Client: My target is a TraR/DksA family transcriptional regulator from Alphaproteobacteria: MTDTQAAKARLTAQLADLEGRLQRIEADLDEPHDPDSSERAVQMEDDDSLEGQAQIIAREIASTSRALDRIAAGDYGFCVQCGEAISEGRLEARPEAALCISCAKKV

My starting nanobody is: QLQLVESGGGLVQAGGSMRLSCAASRNISTLLVGWHRQAPGKQRELVAKIFVEDIDYADSVKGRFTISRDNTKNTVYLQMNSLKVEDTAVYYCAASSGLTAFPYWGQGTQVTVSS

Backbone model:
Amino acid sequence: MTDTQAAKARLTAQLADLEGRLQRIEADLDEPHDPDSSERAVQMEDDDSLEGQAQIIAREIASTSRALDRIAAGDYGFCVQCGEAISEGRLEARPEAALCISCAKKV
Amino acid sequence: QLQLVESGGGLVQAGGSMRLSCAASRNISTLLVGWHRQAPGKQRELVAKIFVEDIDYADSVKGRFTISRDNTKNTVYLQMNSLKVEDTAVYYCAASSGLTAFPYWGQGTQVTVSS
């Protein structure tokens, strides 16, 4: 239980960072294209890259949010597939991890 | 700017079904999208939301309502089955780039369930 305080702090900061990055990307995607023709081509290429980044970030937000839910429910640190403990090293590297390394390889 | 337009509301008998649509002006697959409702004299309440693969429902609609998304049409749906008179409300589609607030709102569509 005391170990989850550090994980909660990391996940909360990670979530805030990811949400800020997503909000910035979505604001850029909502801007009208520049009518200058030379800038419009660059903006369209940037929009495609931003949409890809947004999808990655949105999935990370979902994983981070689910990890915080597991802390609140008292289930943090256990593989959601098999129920075994997730290794300390894996949680140090990825505090949002939901699967042990064995189950992560199967998906 | 993101624009949301609801459609599909109307009059339906209790026990019936209805599907609402929320058409967006751009891709919304990375946004939190929610259906809210406001009955006369009541506060607006969230009924369903979808973010990436995560779906959540208000307890009052679980098992009767289904939220889904068609990313090729930039549209989010609310399928409402086993409708009750208590489901009578204006239904609003809302979207957010964060998880806590909805800055983008549609104009709403009326759903009336008669007994």

Where do they meet?

Consultant: On a mostly helical surface. The target offers acidic Glu19, Glu26 and Asp30, a nonpolar patch of Ala54, Ala58, Ile61 and Ala62, and basic Arg66. Numbering is sequential along each chain, with no antibody scheme. Every structure and outcome here is predicted, and none is measured.

Client: Call the best design so far the parent. Does T30I improve or worsen its binding?

Consultant: It worsens predicted binding. The binder's Thr30, in CDR1, hydrogen-bonds to target Glu26 and rests against Ala54, Gln55 and Ala58. The mutant has no reliable placement, perhaps because isoleucine lacks the hydroxyl.

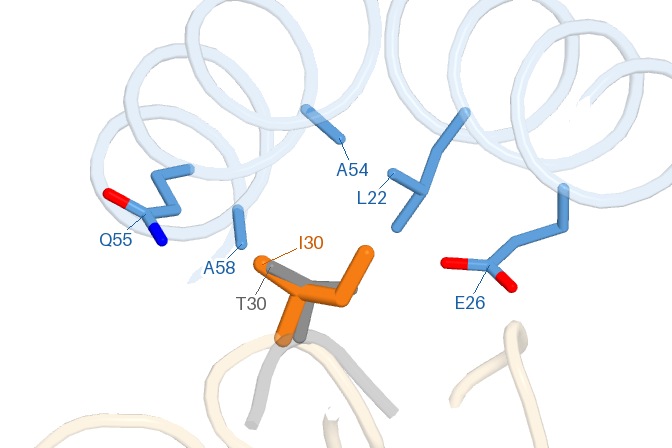
T30I, with the old side chain gray, the new one orange, and target residues including Glu26 and Ala58 blue. Here and below, any dashes link polar atoms that lie close in one sampled model; some don't hold up in repeat predictions, and the text doesn't count them.

Client: Is the D54G mutant worse than the parent?

Consultant: Yes, it is predicted to be worse. Glycine removes the CDR2 carboxylate that pairs with target Arg66, a plausible cost, though the mutant's contacts are uncertain.

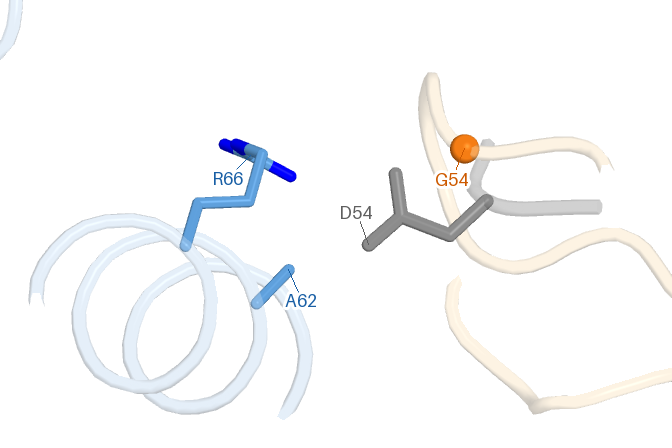
D54G beside target Ala62 and Arg66.

Client: Would T30K, L31V and D54E together strengthen the grip?

Consultant: No, the modelled grip weakens. The original residues touch target Glu26, the nonpolar patch and Arg66. With three changes and no dependable pose, none can be singled out.

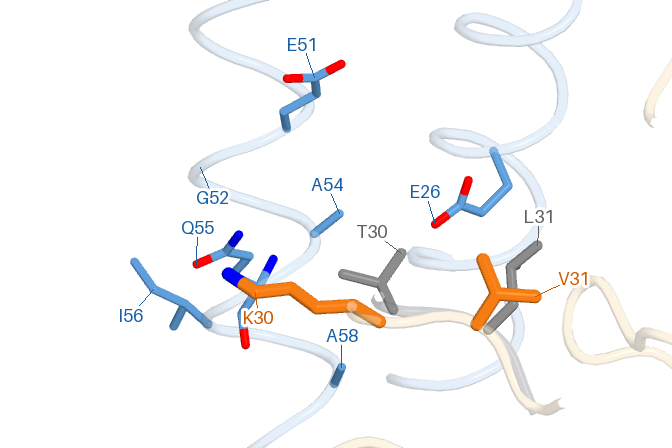
T30K and L31V, laid onto the parent's pose, near target Glu26, Gln55 and Ala58.

Client: Does S97D improve or worsen binding?

Consultant: It worsens it, by prediction. The binder's Ser97, in CDR3, lies against target Gln23 and Glu26. The mutant's position is unclear, but an acid there probably meets repulsion.

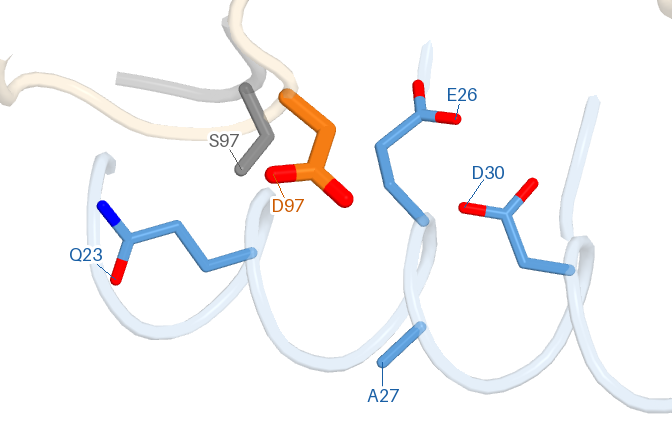
S97D, laid onto the parent's pose, near target Gln23, Glu26 and Asp30.

Client: Is the mutant with D54E, G98N and Y104W worse?

Consultant: Yes, computed binding is worse. In the parent, these positions respectively pair with target Arg66, graze Gln23 and hydrogen-bond to Asp30. No trustworthy arrangement emerges to show which mutation hurts.

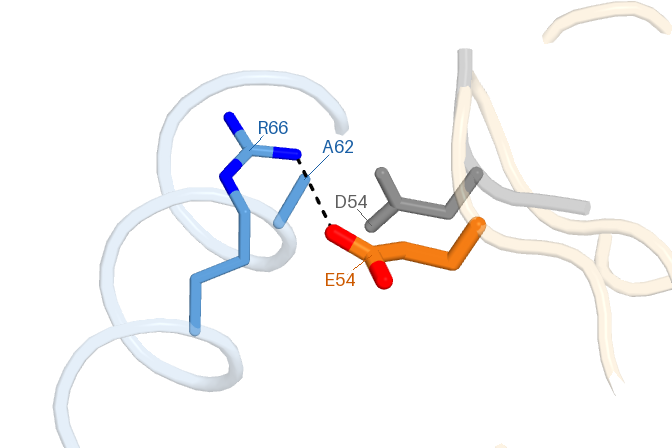
D54E beside target Ala62 and Arg66.

Client: Would L31K strengthen the grip?

Consultant: Yes, it strengthens predicted binding and joins the parent. The binder's Leu31 only leans on target Glu26, whereas lysine forms salt bridges with Glu26 and Asp30. That apparently outweighs losing binder Arg26's bridge to Glu26 and binder Ser97's packing.

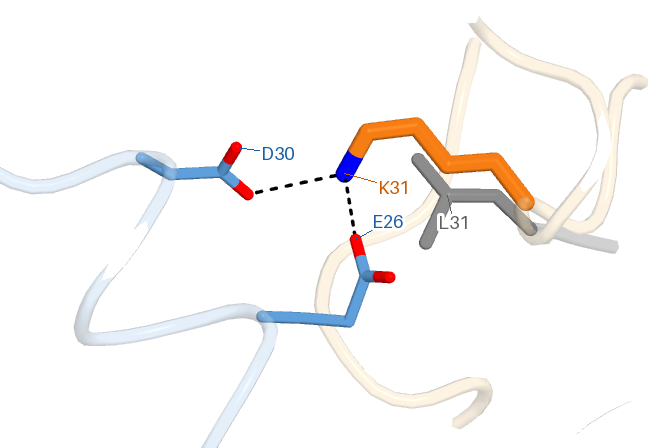
L31K beside target Glu26 and Asp30.

Client: Can you tell me whether V52H improves or worsens binding?

Consultant: It worsens predicted binding greatly. The binder's Val52 covers target Ala58 and Ala62. A rigid, polar ring may suit those methyl groups poorly, although the mutant cannot be placed with confidence.

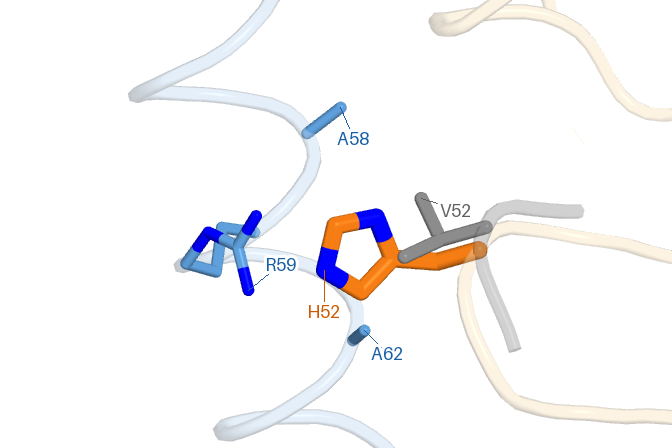
V52H beside target Ala58, Arg59 and Ala62.

Client: Is V52M worse than the parent?

Consultant: No, it is predicted to be better, and it is kept. Methionine retains target Ala58 and trades Ala62 for Arg59, while binder Ser29 gains a hydrogen bond to target Gln55. A flexible nonpolar chain seems to fit this surface.

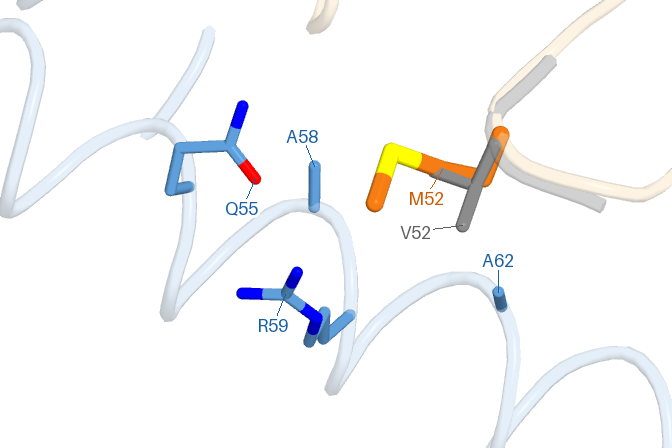
V52M beside target Gln55, Ala58, Arg59 and Ala62.

Client: Would G98N strengthen the grip?

Consultant: No, the expected grip weakens. The backbone of binder Gly98 now hydrogen-bonds to target Glu26, but asparagine merely brushes Glu19 and Gln23. Binder Lys31 also loses its bridge to target Asp30. Glycine may let the loop sit closer.

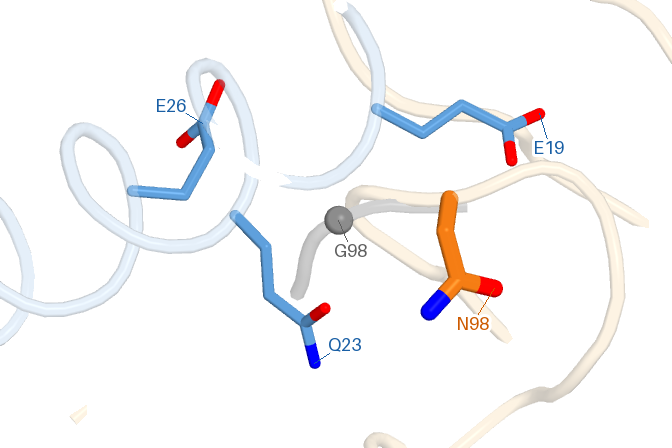
G98N beside target Glu19, Gln23 and Glu26.

Client: Do K31L, M52V and S97E together improve or worsen binding?

Consultant: They worsen predicted binding sharply, leaving no credible pose. They undo both earlier gains and add an acid near target Glu26, though each mutation's share is unknown.

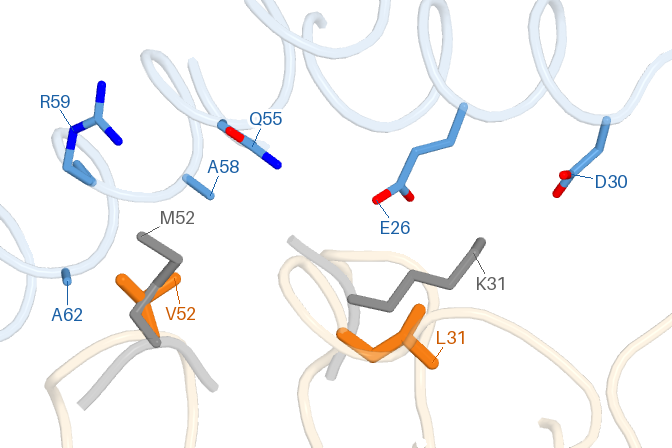
M52V and K31L near target Glu26, Asp30, Ala58 and Arg59.

Client: Is the mutant with T30I, M52V and S97R worse?

Consultant: Yes, it is modelled as worse. Binder Ile30 keeps threonine's packing but loses the hydrogen bond to target Glu26. Valine returns to target Ala58 and Ala62, arginine only skims Glu26 and Asp30, and binder Lys31 loses its Asp30 bridge. These effects cannot be separated.

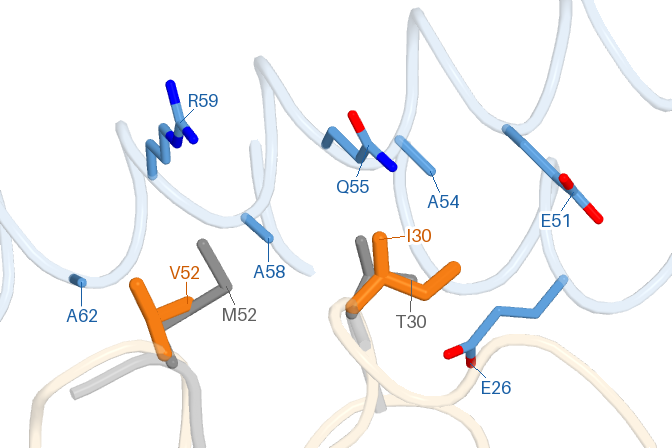
T30I and M52V near target Glu26, Ala54, Ala58 and Ala62.

Client: Would R26K, S97R and F102P strengthen the grip?

Consultant: Yes, predicted binding is far stronger, and this becomes the parent. Where serine hardly touches, binder Arg97 lies along target Gln23, Glu26 and Ala27 and forms a salt bridge with Asp30. Binder Lys26 contacts Asp30 without arginine's bridge, and position 102 has no steady contact before or after.

Binder Leu99 and Thr100 gain hydrogen bonds to target Glu19, while binder Glu53, Gly98 and Tyr104 lose polar contacts. Proline may reshape CDR3, but the credit belongs to the combination.

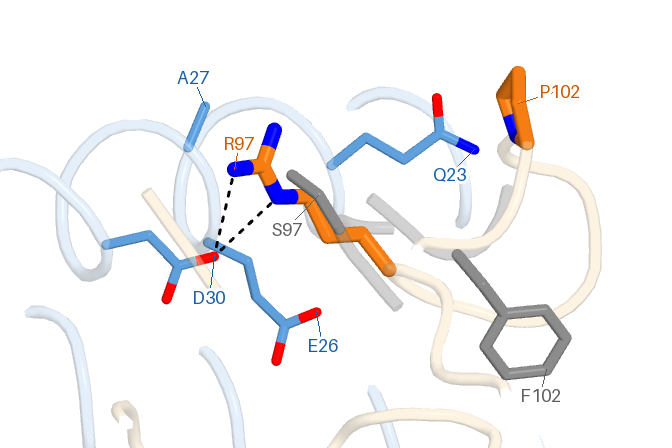
S97R and F102P, with target Gln23, Glu26, Ala27 and Asp30.

Client: Does the reversal K26R improve or worsen binding?

Consultant: Neither; the prediction looks neutral, so the binder keeps Lys26. Both residues rest on target Asp30, and arginine adds a hydrogen bond to its backbone without evident benefit. R26K therefore probably contributes little to the preceding gain.

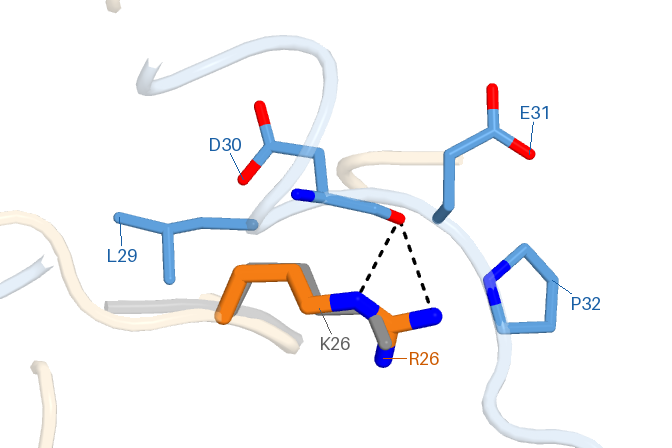
K26R beside target Leu29, Asp30, Glu31 and Pro32.

Client: Is R97L worse than the parent?

Consultant: Yes, computed binding is worse. Leucine still contacts target Gln23 and Glu26 but cannot pair with Asp30. Binder Lys31 loses its Asp30 bridge too, although binder Lys26 gains one. This suggests that arginine's charge matters beyond its packing.

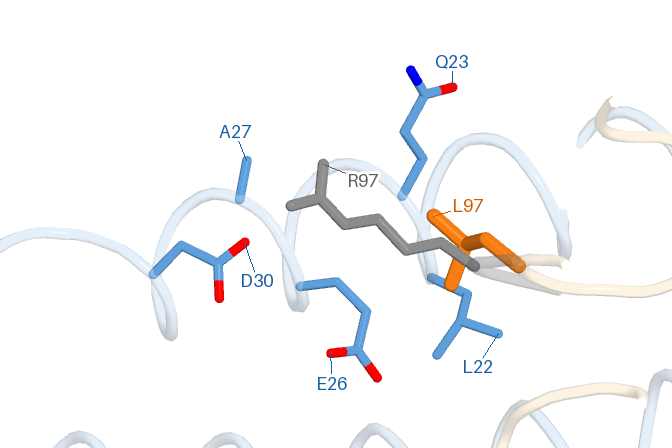
R97L beside target Gln23, Glu26 and Asp30.

Client: Would L99Y strengthen the grip?

Consultant: No, the modelled grip is much weaker. Tyrosine preserves leucine's backbone hydrogen bond to target Glu19 and its contact with Ile61, and adds Ser65. However, binder Lys31 loses its Glu26 packing and Asp30 bridge, and binder Arg97 leaves target Ala27. The larger ring may shift the binder.

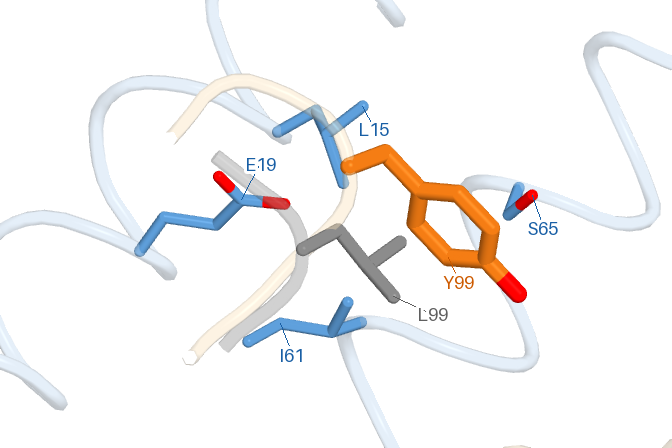
L99Y beside target Glu19, Ile61 and Ser65.

Client: Does L99R improve or worsen binding?

Consultant: It worsens predicted binding greatly. Arginine leaves target Ile61 for Leu15, Ser65 and Leu68, and pairs with Asp69. Meanwhile, binder Thr30 loses its hydrogen bond to target Glu26, and binder Lys31 loses its Glu26 packing and Asp30 bridge. New contacts apparently fail to repay that disruption.

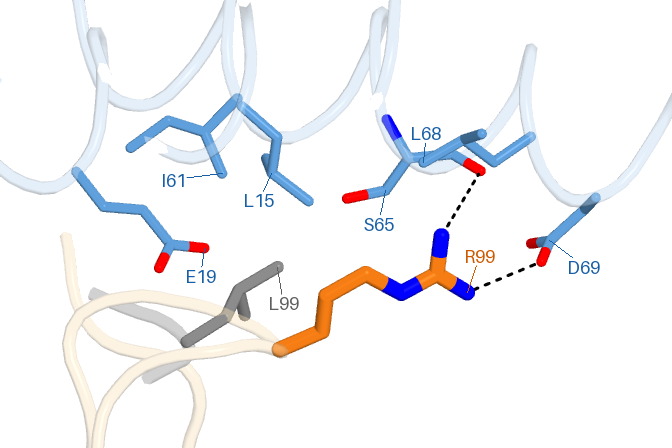
L99R beside target Leu15, Ile61, Ser65 and Asp69.

Client: Is A101V worse than the parent?

Consultant: Yes, it is predicted to be far worse. Both side chains touch target Gln23, but binder Thr100 loses its hydrogen bond there, and binder Lys31 loses packing against target Glu26. Valine may crowd the loop, though these contacts hardly explain so large a drop.

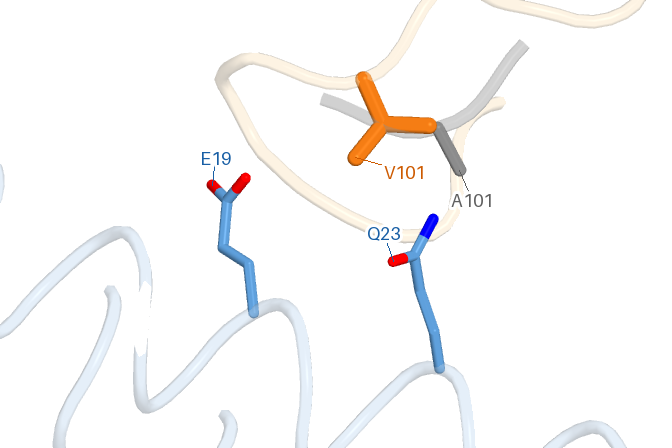
A101V beside target Glu19 and Gln23.

Client: Which design is best overall?

Consultant: The one carrying R26K, L31K, V52M, S97R and F102P. It is predicted to bind far better than the start, with a confidently modelled interface: QLQLVESGGGLVQAGGSMRLSCAASKNISTKLVGWHRQAPGKQRELVAKIFMEDIDYADSVKGRFTISRDNTKNTVYLQMNSLKVEDTAVYYCAASRGLTAPPYWGQGTQVTVSS

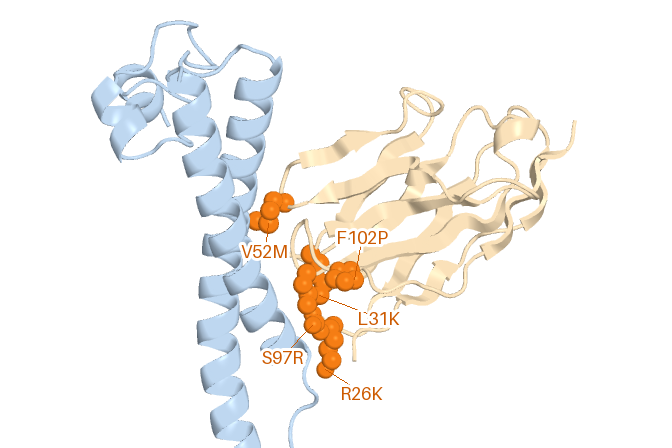
The final complex, with the target pale blue, the binder pale orange, and side chains that differ from the start as orange spheres.

Client: What does this target want from a binder?

Consultant: The predictions favor long, positive side chains at binder positions 31 and 97, facing target Glu26 and Asp30, with either lysine or arginine at binder position 26. They favor nonpolar cover from binder Phe51, Met52 and Leu99 around target Ala58, Ile61 and Ala62. Polar contacts complete the interface: binder Thr30 with target Glu26, binder Thr100 with target Glu19 and Gln23, and binder Asp54 with target Arg66.

On the binder, they argue against an acid at 97, histidine at 52, and removing the hydroxyl at 30 or the charge at 54. They also favor keeping Gly98 and Ala101 small and avoiding tyrosine or arginine at 99, where added contacts come with losses elsewhere.